# Substitutions in a minibinder against a Panagrolaimus DB domain protein

The target was a Panagrolaimus protein containing a DB domain, a domain of unknown function.

Target sequence: MNSKDQQPESSPPPNSTIIKIGTNKPNEYYTDEDFVDAMNYASNKFQVCCNRTYVSEVCLNSVCRYGLDVDYMRSALVTKCDMENILQFEGFILCSKQNMDNYNCCRSFGISHECCFEYMSKHVRNEPIRNPDKFFSQCLDVLKAISYCPILHF

Starting binder: MTKLEVERKWFLILKGTNQVDQRLYSAKVYGPSEGFNKDEEIENLKELLEEAKKLQKDAKGVEGADELRERIKSLIKYIKKLLKEAE

Predicted complex (target, then binder):
């Protein structure tokens, strides 16, 4: 009679969670577990995206997750990823954004307009993403935004 | 309060602030939609600011949360900037 569906669906977060963010009152029912679940859900989508790009398996397992410590991300990007490879860099940045606009959230971290526009906005895909040297020399603080801003959309 | 609790609360305040920011921006660029109320959004920002200030106070004793405390400080500046622009 009862059959268990073991196949997870690529679906939005469960609607059983009552979250009213941006209202006058915080959601009293949003727990630490709900936060961790949202982080893991979003991170799974990030990792799936990276797996469909030129990001190597060693790299994607290390950096294609949200909520990572920025110092860890910086180190892993250098030691486990080949970010001089423009295709790997592009894959990482595009997948982190989840095809969404993260500019305003990026700016909320105190990150410059230029860095947020180039690496966190939905707008310009080709030119800012093809310059990893600029990212690592001038815009590394964007990693703070990468860790958290795309989760806002889930 | 644990570091995880501080991080979760910071995230919720950030998300709420960003949603207000998007609604204010949309009203400015595309004109107010049915049901848009700027005074309500200003009140929402004031409440988010008070929540962020409370979180800042509560986070002072939390071990290993120096970077998170900096994020809360940046969040407070962000909310104040939106209030200044909206008022």
């Amino acid at each position: 009679m009862n059959s268990k569906d073991q196949q997870p669906e690529s679906s939005p977060p469960p609607n059983s969670t009552i979250i009213k963010i941006g209202t006058n009152k915080p959601n009293e029912y949003y727990t630490d577990e709900d936060f961790v679940d949202a982080m893991n859900y979003a991170s799974n989508k990030f990792q799936v995206c990276c797996n469909r790009t030129y990001v190597s398996e060693v790299c994607l397992n290390s950096v294609c997750r949200y909520g990572l410590d920025v110092d860890y991300m910086r180190s892993a990007l250098v030691t486990k990823c080949d970010m001089e490879n423009i295709l790997q860099f592009e894959g990482f940045i595009l997948c982190s954004k989840q095809n969404m606009d993260n500019y305003n959230c990026c700016r909320s971290f105190g990150i410059s307009h230029e860095c947020c526009f180039e690496y966190m906005s939905k707008h310009v895909r080709n030119e800012p993403i093809r310059n990893p040297d600029k990212f690592f020399s001038q815009c590394l603080d964007v990693l703070k935004a990468i860790s958290y801003c795309p989760i806002l959309h889930f | 309060m644990t570091k995880l609790e501080v991080e979760r609360k910071w995230f919720l305040i950030l998300k709420g602030t960003n949603q207000v920011d998007q609604r204010l921006y949309s009203a400015k660029v595309y004109g107010p939609s049915e049901g848009f109320n700027k005074d309500e959004e200003i009140e929402n920002l004031k409440e988010l600011l008070e929540e962020a200030k409370k979180l800042q106070k509560d986070a002072k004793g939390v071990e290993g949360a120096d970077e998170l405390r900096e994020r809360i400080k940046s969040l407070i500046k962000y909310i104040k900037k939106l209030l200044k622009e909206a008022e």

All structures and changes in binding described here come from computation, and none was measured.

## E to S at position 40

The mutant with E to S at binder position 40 scored level with its parent, the starting design. Neither side chain at this site in helix 2 kept up a contact with the target, so the lost charge probably had no role at the interface. E40 was retained.

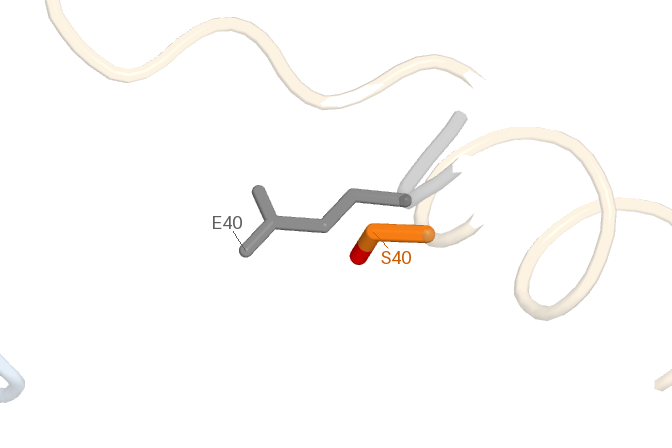
E to S at position 40, with the old side chain gray and the new one orange; target residues, blue in the close-ups, are too distant to appear here. The close-ups each come from a single predicted structure, whose polar contacts are dashed; the discussion ignores those that don't recur across predictions.

## R to I at position 8

With R to I at position 8, in helix 1, the design scored far below the parent. R8 had lain against target Y30, T31, D32 and F35, forming a hydrogen bond to the Y30 backbone and a salt bridge with D32. Isoleucine can supply neither polar interaction, which may explain why the mutant could not be placed reliably. R8 stayed.

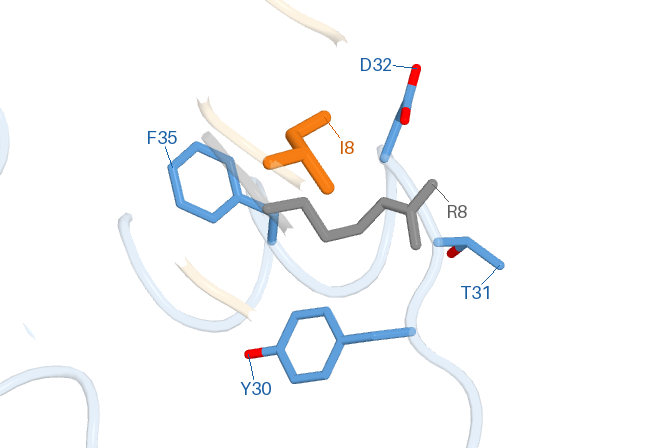
R to I at position 8, beside target Y30, T31, D32 and F35.

## K to M at position 15

Changing K to M at position 15 also scored far below the parent. In helix 1, K15 had rested against target L152 and hydrogen-bonded to its backbone. Methionine has similar reach but lacks the amino group, and the binding mode became uncertain. The polar tip therefore seemed important, and K15 was kept.

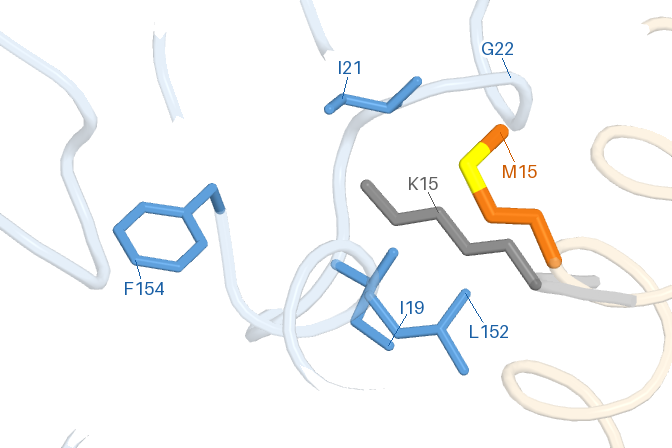
K to M at position 15, with target I19, I21, G22, L152 and F154.

## Y to D at position 78

The substitution of Y to D at position 78 scored far below the parent and was dropped. The ring of Y78, in helix 3, had covered target S108, whereas the mutant yielded no dependable complex. A short, charged aspartate probably could not replace that surface, and it may also have weakened the helix.

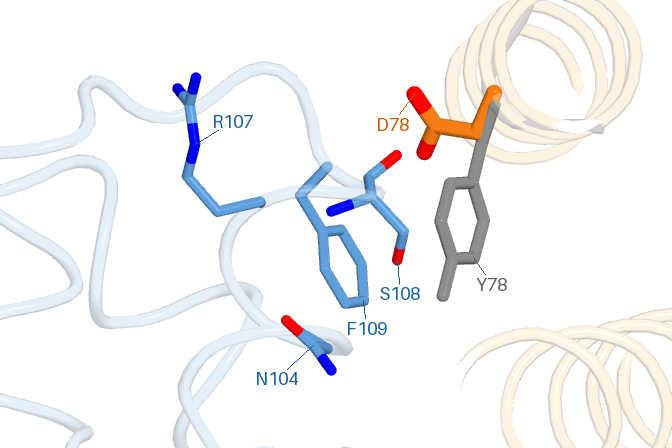
Y to D at position 78, overlaid on the parent's pose, with target N104, R107, S108 and F109.

## R to E at position 8

R to E at position 8 scored far below the parent. The substitution put a negative charge where arginine had paired with target D32, and it removed the donor for the bond to the target's Y30 backbone. Repulsion may have added to those losses, and the model could not settle on an arrangement. The parent was unchanged.

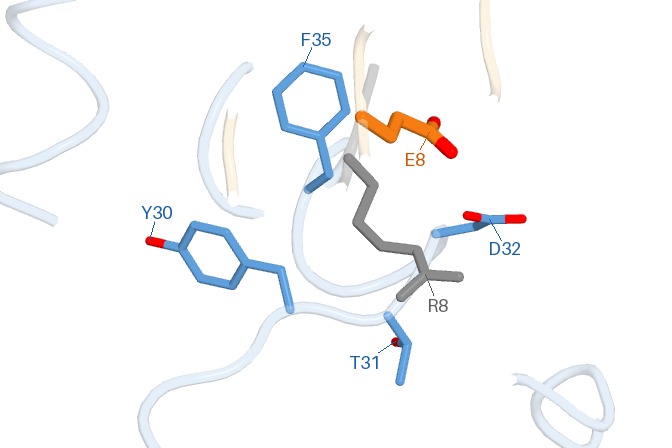
R to E at position 8, near target Y30, T31, D32 and F35.

## N to T at position 44

A mutant carrying N to T at position 44 scored about even with the parent. In helix 2, N44 had only grazed target G22, while T44 leaned on target N24. Binder L12 also gained contact with target P26, and binder E47 formed a salt bridge with target K25. These additions brought no clear predicted benefit, so N44 remained.

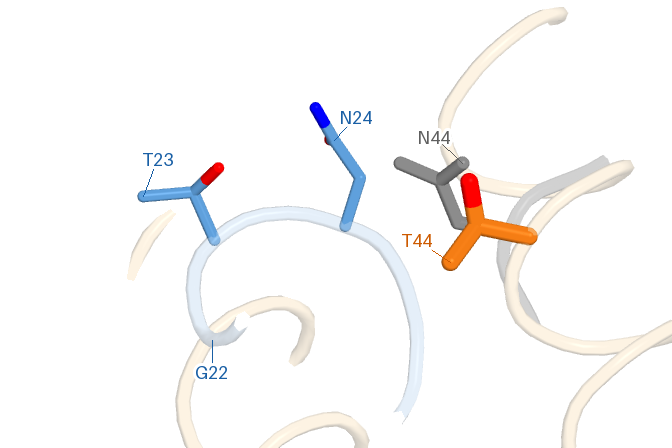
N to T at position 44, alongside target G22, T23 and N24.

## E to F at position 7

Replacing E with F at position 7 scored far below the parent. E7, in helix 1, had sat against target F35 and Y148 and hydrogen-bonded to Y148. Phenylalanine might seem suited to aromatic neighbors, but no trustworthy placement emerged. The lost hydrogen bond or the bulk of the ring could have been responsible, and E7 was kept.

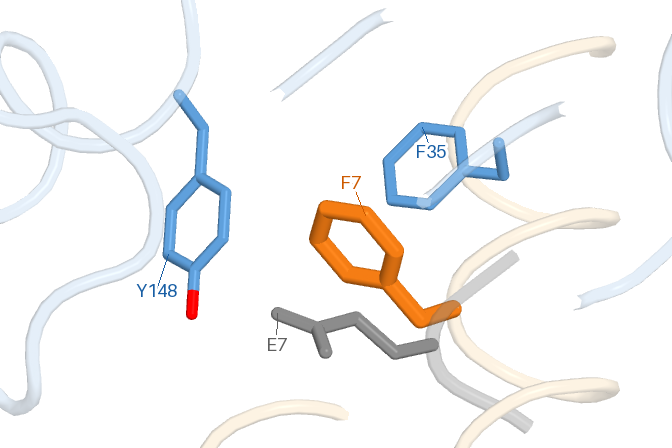
E to F at position 7, next to target F35 and Y148.

## L to S at position 4

L to S at position 4 left the design scoring far below the parent. Near the start of helix 1, L4 had fitted against target D32, F35 and V36. Small, polar serine would leave the nonpolar part of that patch uncovered, a plausible reason why the mutant's docking was unresolved. L4 stayed.

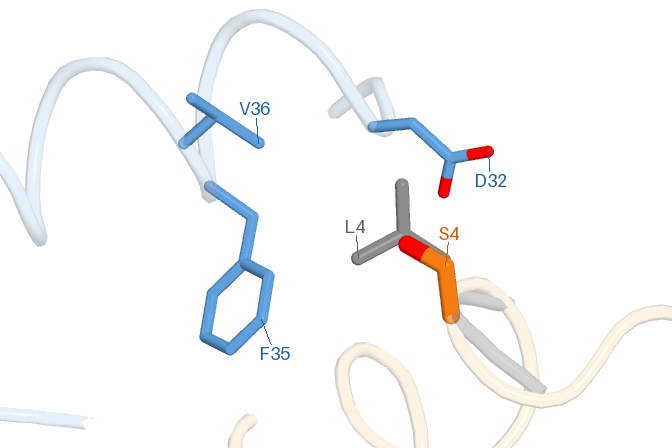
L to S at position 4, superimposed on the parent's pose, with target D32, F35 and V36.

## R to K at position 8

The mutant with R to K at position 8 scored far below the parent and was discarded. Although lysine preserved the positive charge, it gave no reliable complex. Together with the isoleucine and glutamate results, this suggested a need for arginine's longer reach and broad guanidinium group, which let it engage target D32 and the target's Y30 backbone at once.

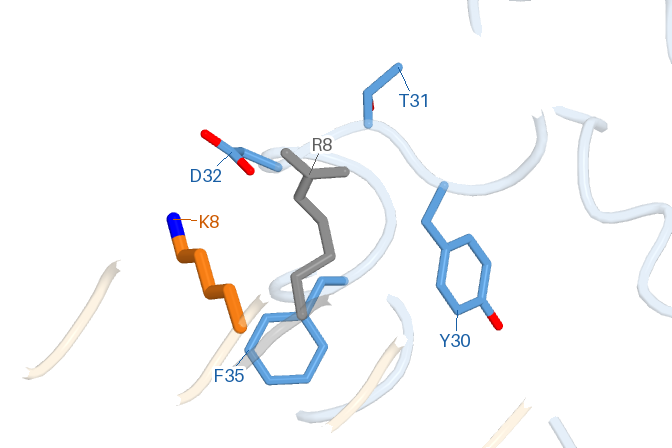
R to K at position 8, with target Y30, T31, D32 and F35.

## F to D at position 11

Substituting F to D at position 11 scored far below the parent. F11, in helix 1, had nestled among target F35, I151 and L152. Aspartate removed the ring and offered a charge to a hydrophobic patch, where shedding its water would probably be costly. The binder's placement became uncertain, and F11 was retained.

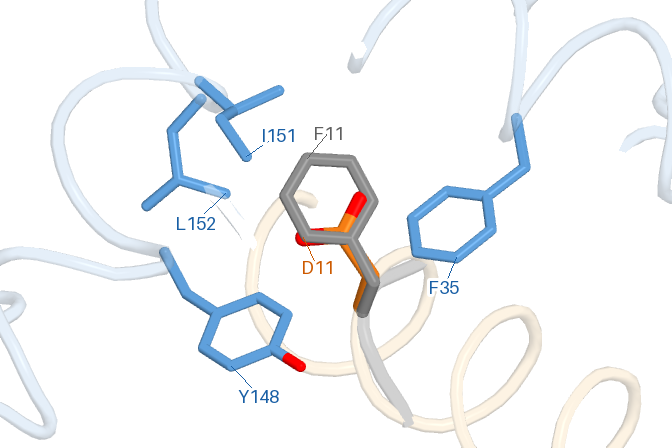
F to D at position 11, set onto the parent's pose, with target F35, Y148, I151 and L152.

## D to Q at position 21

D to Q at position 21 scored above the parent. In helix 1, D21 had only just reached target N104, whereas Q21 lay against it and formed a hydrogen bond. Binder L14 also gained contact with target C105, and binder Y78 with target R107. The longer, neutral amide apparently suited this polar edge and may have helped its neighbors settle. This mutant became the parent.

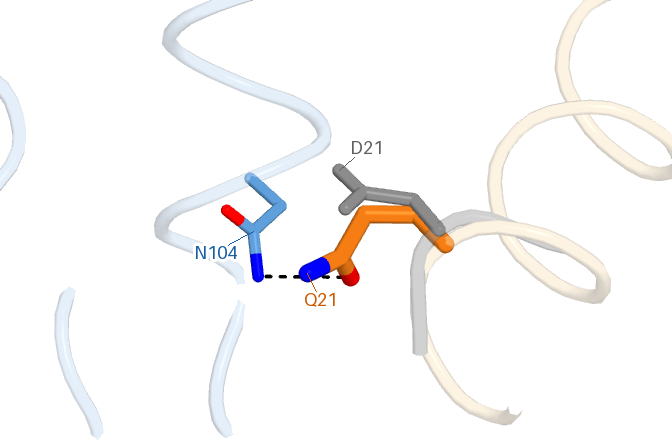
D to Q at position 21, beside target N104.

## E to D at position 40

On the new parent, E to D at position 40 scored much the same. The shorter acid, like the glutamate, made no lasting contact with the target. As with serine, the result suggested that this helix 2 site contributed little to predicted binding. The substitution was not carried forward.

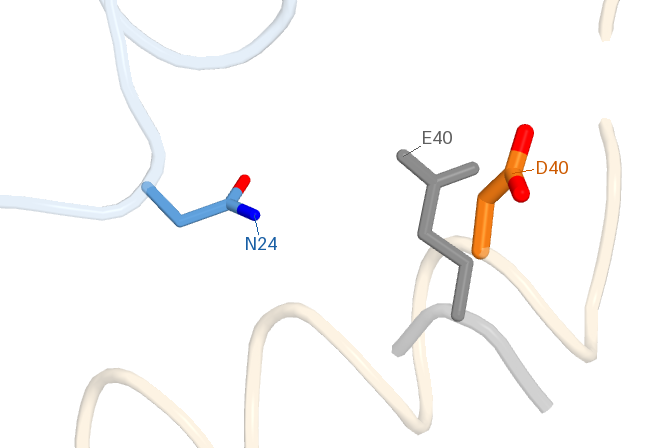
E to D at position 40, with target N24.

## F to Y at position 11

With F to Y at position 11, the mutant scored below the parent. Y11 kept the contacts with target F35, I151 and L152, reached target Y30 and hydrogen-bonded to the I151 backbone. Binder R71 also gained a hydrogen bond to target Y148. However, binder L14, N18 and Y78 lost their contacts with target C105, L152 and R107, respectively.

Accommodating the hydroxyl may have disturbed the fit elsewhere. Both substitutions tried here added polarity and both scored below phenylalanine, though keeping a ring cost less. F11 stayed.

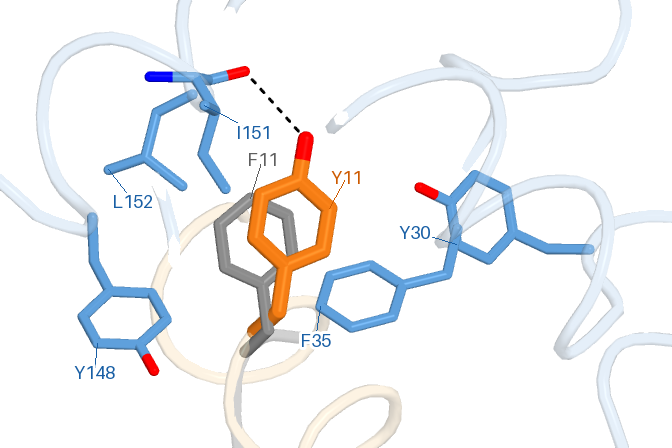
F to Y at position 11, among target Y30, F35, Y148, I151 and L152.

## L to V at position 4

The change of L to V at position 4 scored below the parent. V4 still touched target D32 but no longer reached F35 or V36. The binder moved on the target, and its R71 gained a hydrogen bond to target Y148. Valine's smaller penalty than serine's suggested that nonpolar character helped, but that leucine's length was needed too. L4 was kept.

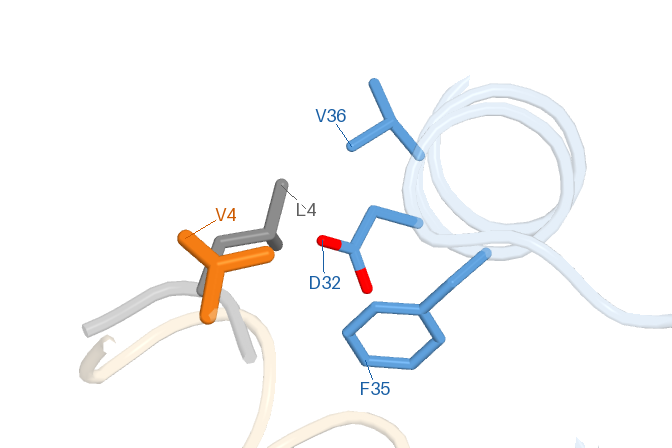
L to V at position 4, facing target D32, F35 and V36.

## R to H at position 71

R to H at position 71 scored far above the parent. In helix 3, R71 had lain against target F109 and Y148, while H71 kept F109 and met target K144 in place of Y148. The binder repositioned, with its L14 moving from target L152 to F109. Binder N18 gained contact with target C105 and a hydrogen bond to its backbone, while binder Q21 lost its hydrogen bond to target N104.

A compact, mostly neutral ring may have suited the space between an aromatic residue and a lysine better than a long cation did. The contacts could not separate that local effect from the wider rearrangement. This mutant, carrying Q21 and H71, became the parent.

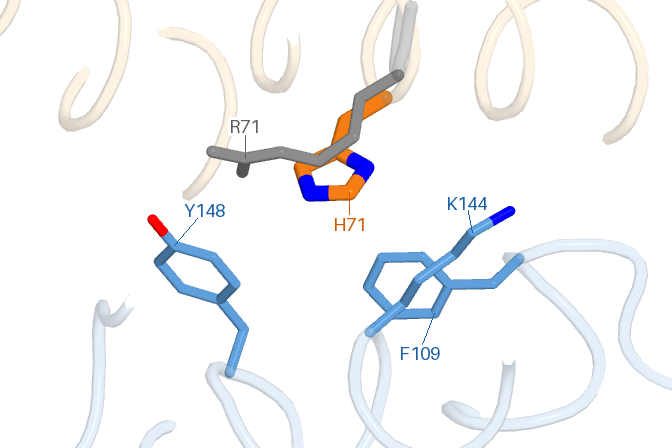
R to H at position 71, with target F109, K144 and Y148.

## N to K at position 18

The mutant with N to K at position 18 scored far below the parent. In helix 1, N18 had fitted against target C105 and L152 and hydrogen-bonded to the C105 backbone. A long, charged lysine probably could not reproduce that close fit, and the complex was no longer predicted with any certainty. N18 remained.

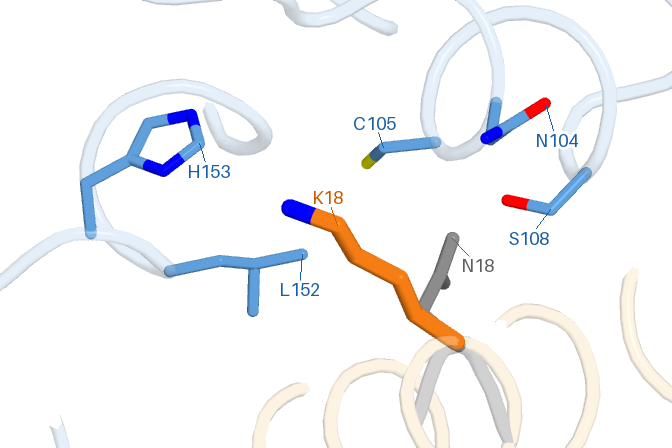
N to K at position 18, overlaid on the parent's pose, with target N104, C105, S108, L152 and H153.

## Y to E at position 30

Y to E at binder position 30 scored on a par with the parent. Neither residue at this helix 1 site held a persistent contact with the target. The binder's modelled position changed somewhat, which the contacts did not explain, and the substitution was not adopted.

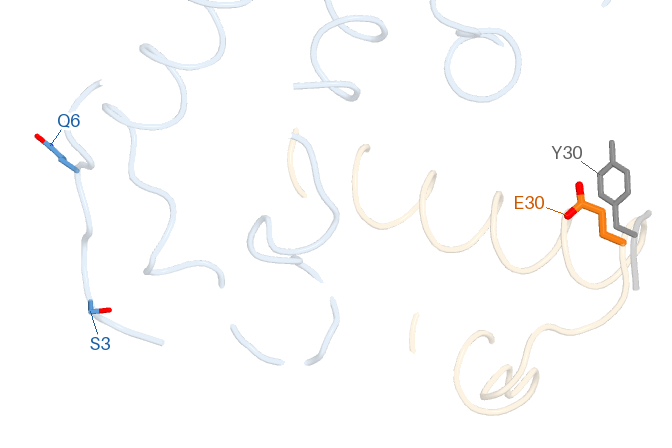
Y to E at binder position 30, with target S3 and Q6.

## The final design

The best design combined D to Q at position 21 with R to H at position 71. It scored far above the starting binder, and its interface was predicted with confidence.

Final binder: MTKLEVERKWFLILKGTNQVQQRLYSAKVYGPSEGFNKDEEIENLKELLEEAKKLQKDAKGVEGADELREHIKSLIKYIKKLLKEAE

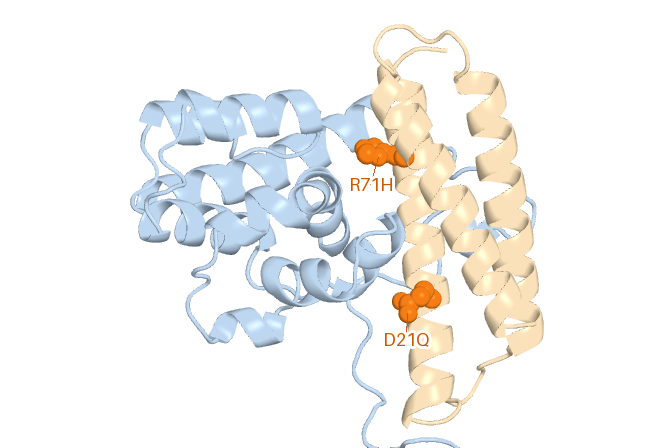
The final complex, with the target pale blue, the binder pale orange and the side chains changed from the start, Q21 and H71, as orange spheres.

## What the predictions favored against this target

Helix 1 of the binder carried most of the interface. The predictions favored nonpolar side chains with enough reach at positions 4 and 11: leucine against target F35 and V36, and phenylalanine against target F35, I151 and L152. Binder W10 and L14 met target F109, although neither was varied.

The polar sites appeared equally selective. Position 8 favored arginine for target D32 and the Y30 backbone, position 7 glutamate for target Y148, and position 15 lysine beside target L152. Position 18 favored a short amide at the target's C105 backbone, and position 21 a longer amide beside target N104. In helix 3, histidine at 71 suited target F109 and K144, and tyrosine at 78 suited target S108. Most of these preferences rested on a single comparison.

The predictions argued against shortening L4, adding polarity at 11, replacing the hydrogen-bonding groups at 7, 8, 15 or 18, and putting aspartate at 78. The substitutions at binder positions 30, 40 and 44 made little difference. Two possible repulsions remained untested: binder E5 lay near target D32, and binder E67 lay near target D69 and D71, though it also hydrogen-bonded to the target backbone at V70 and D71.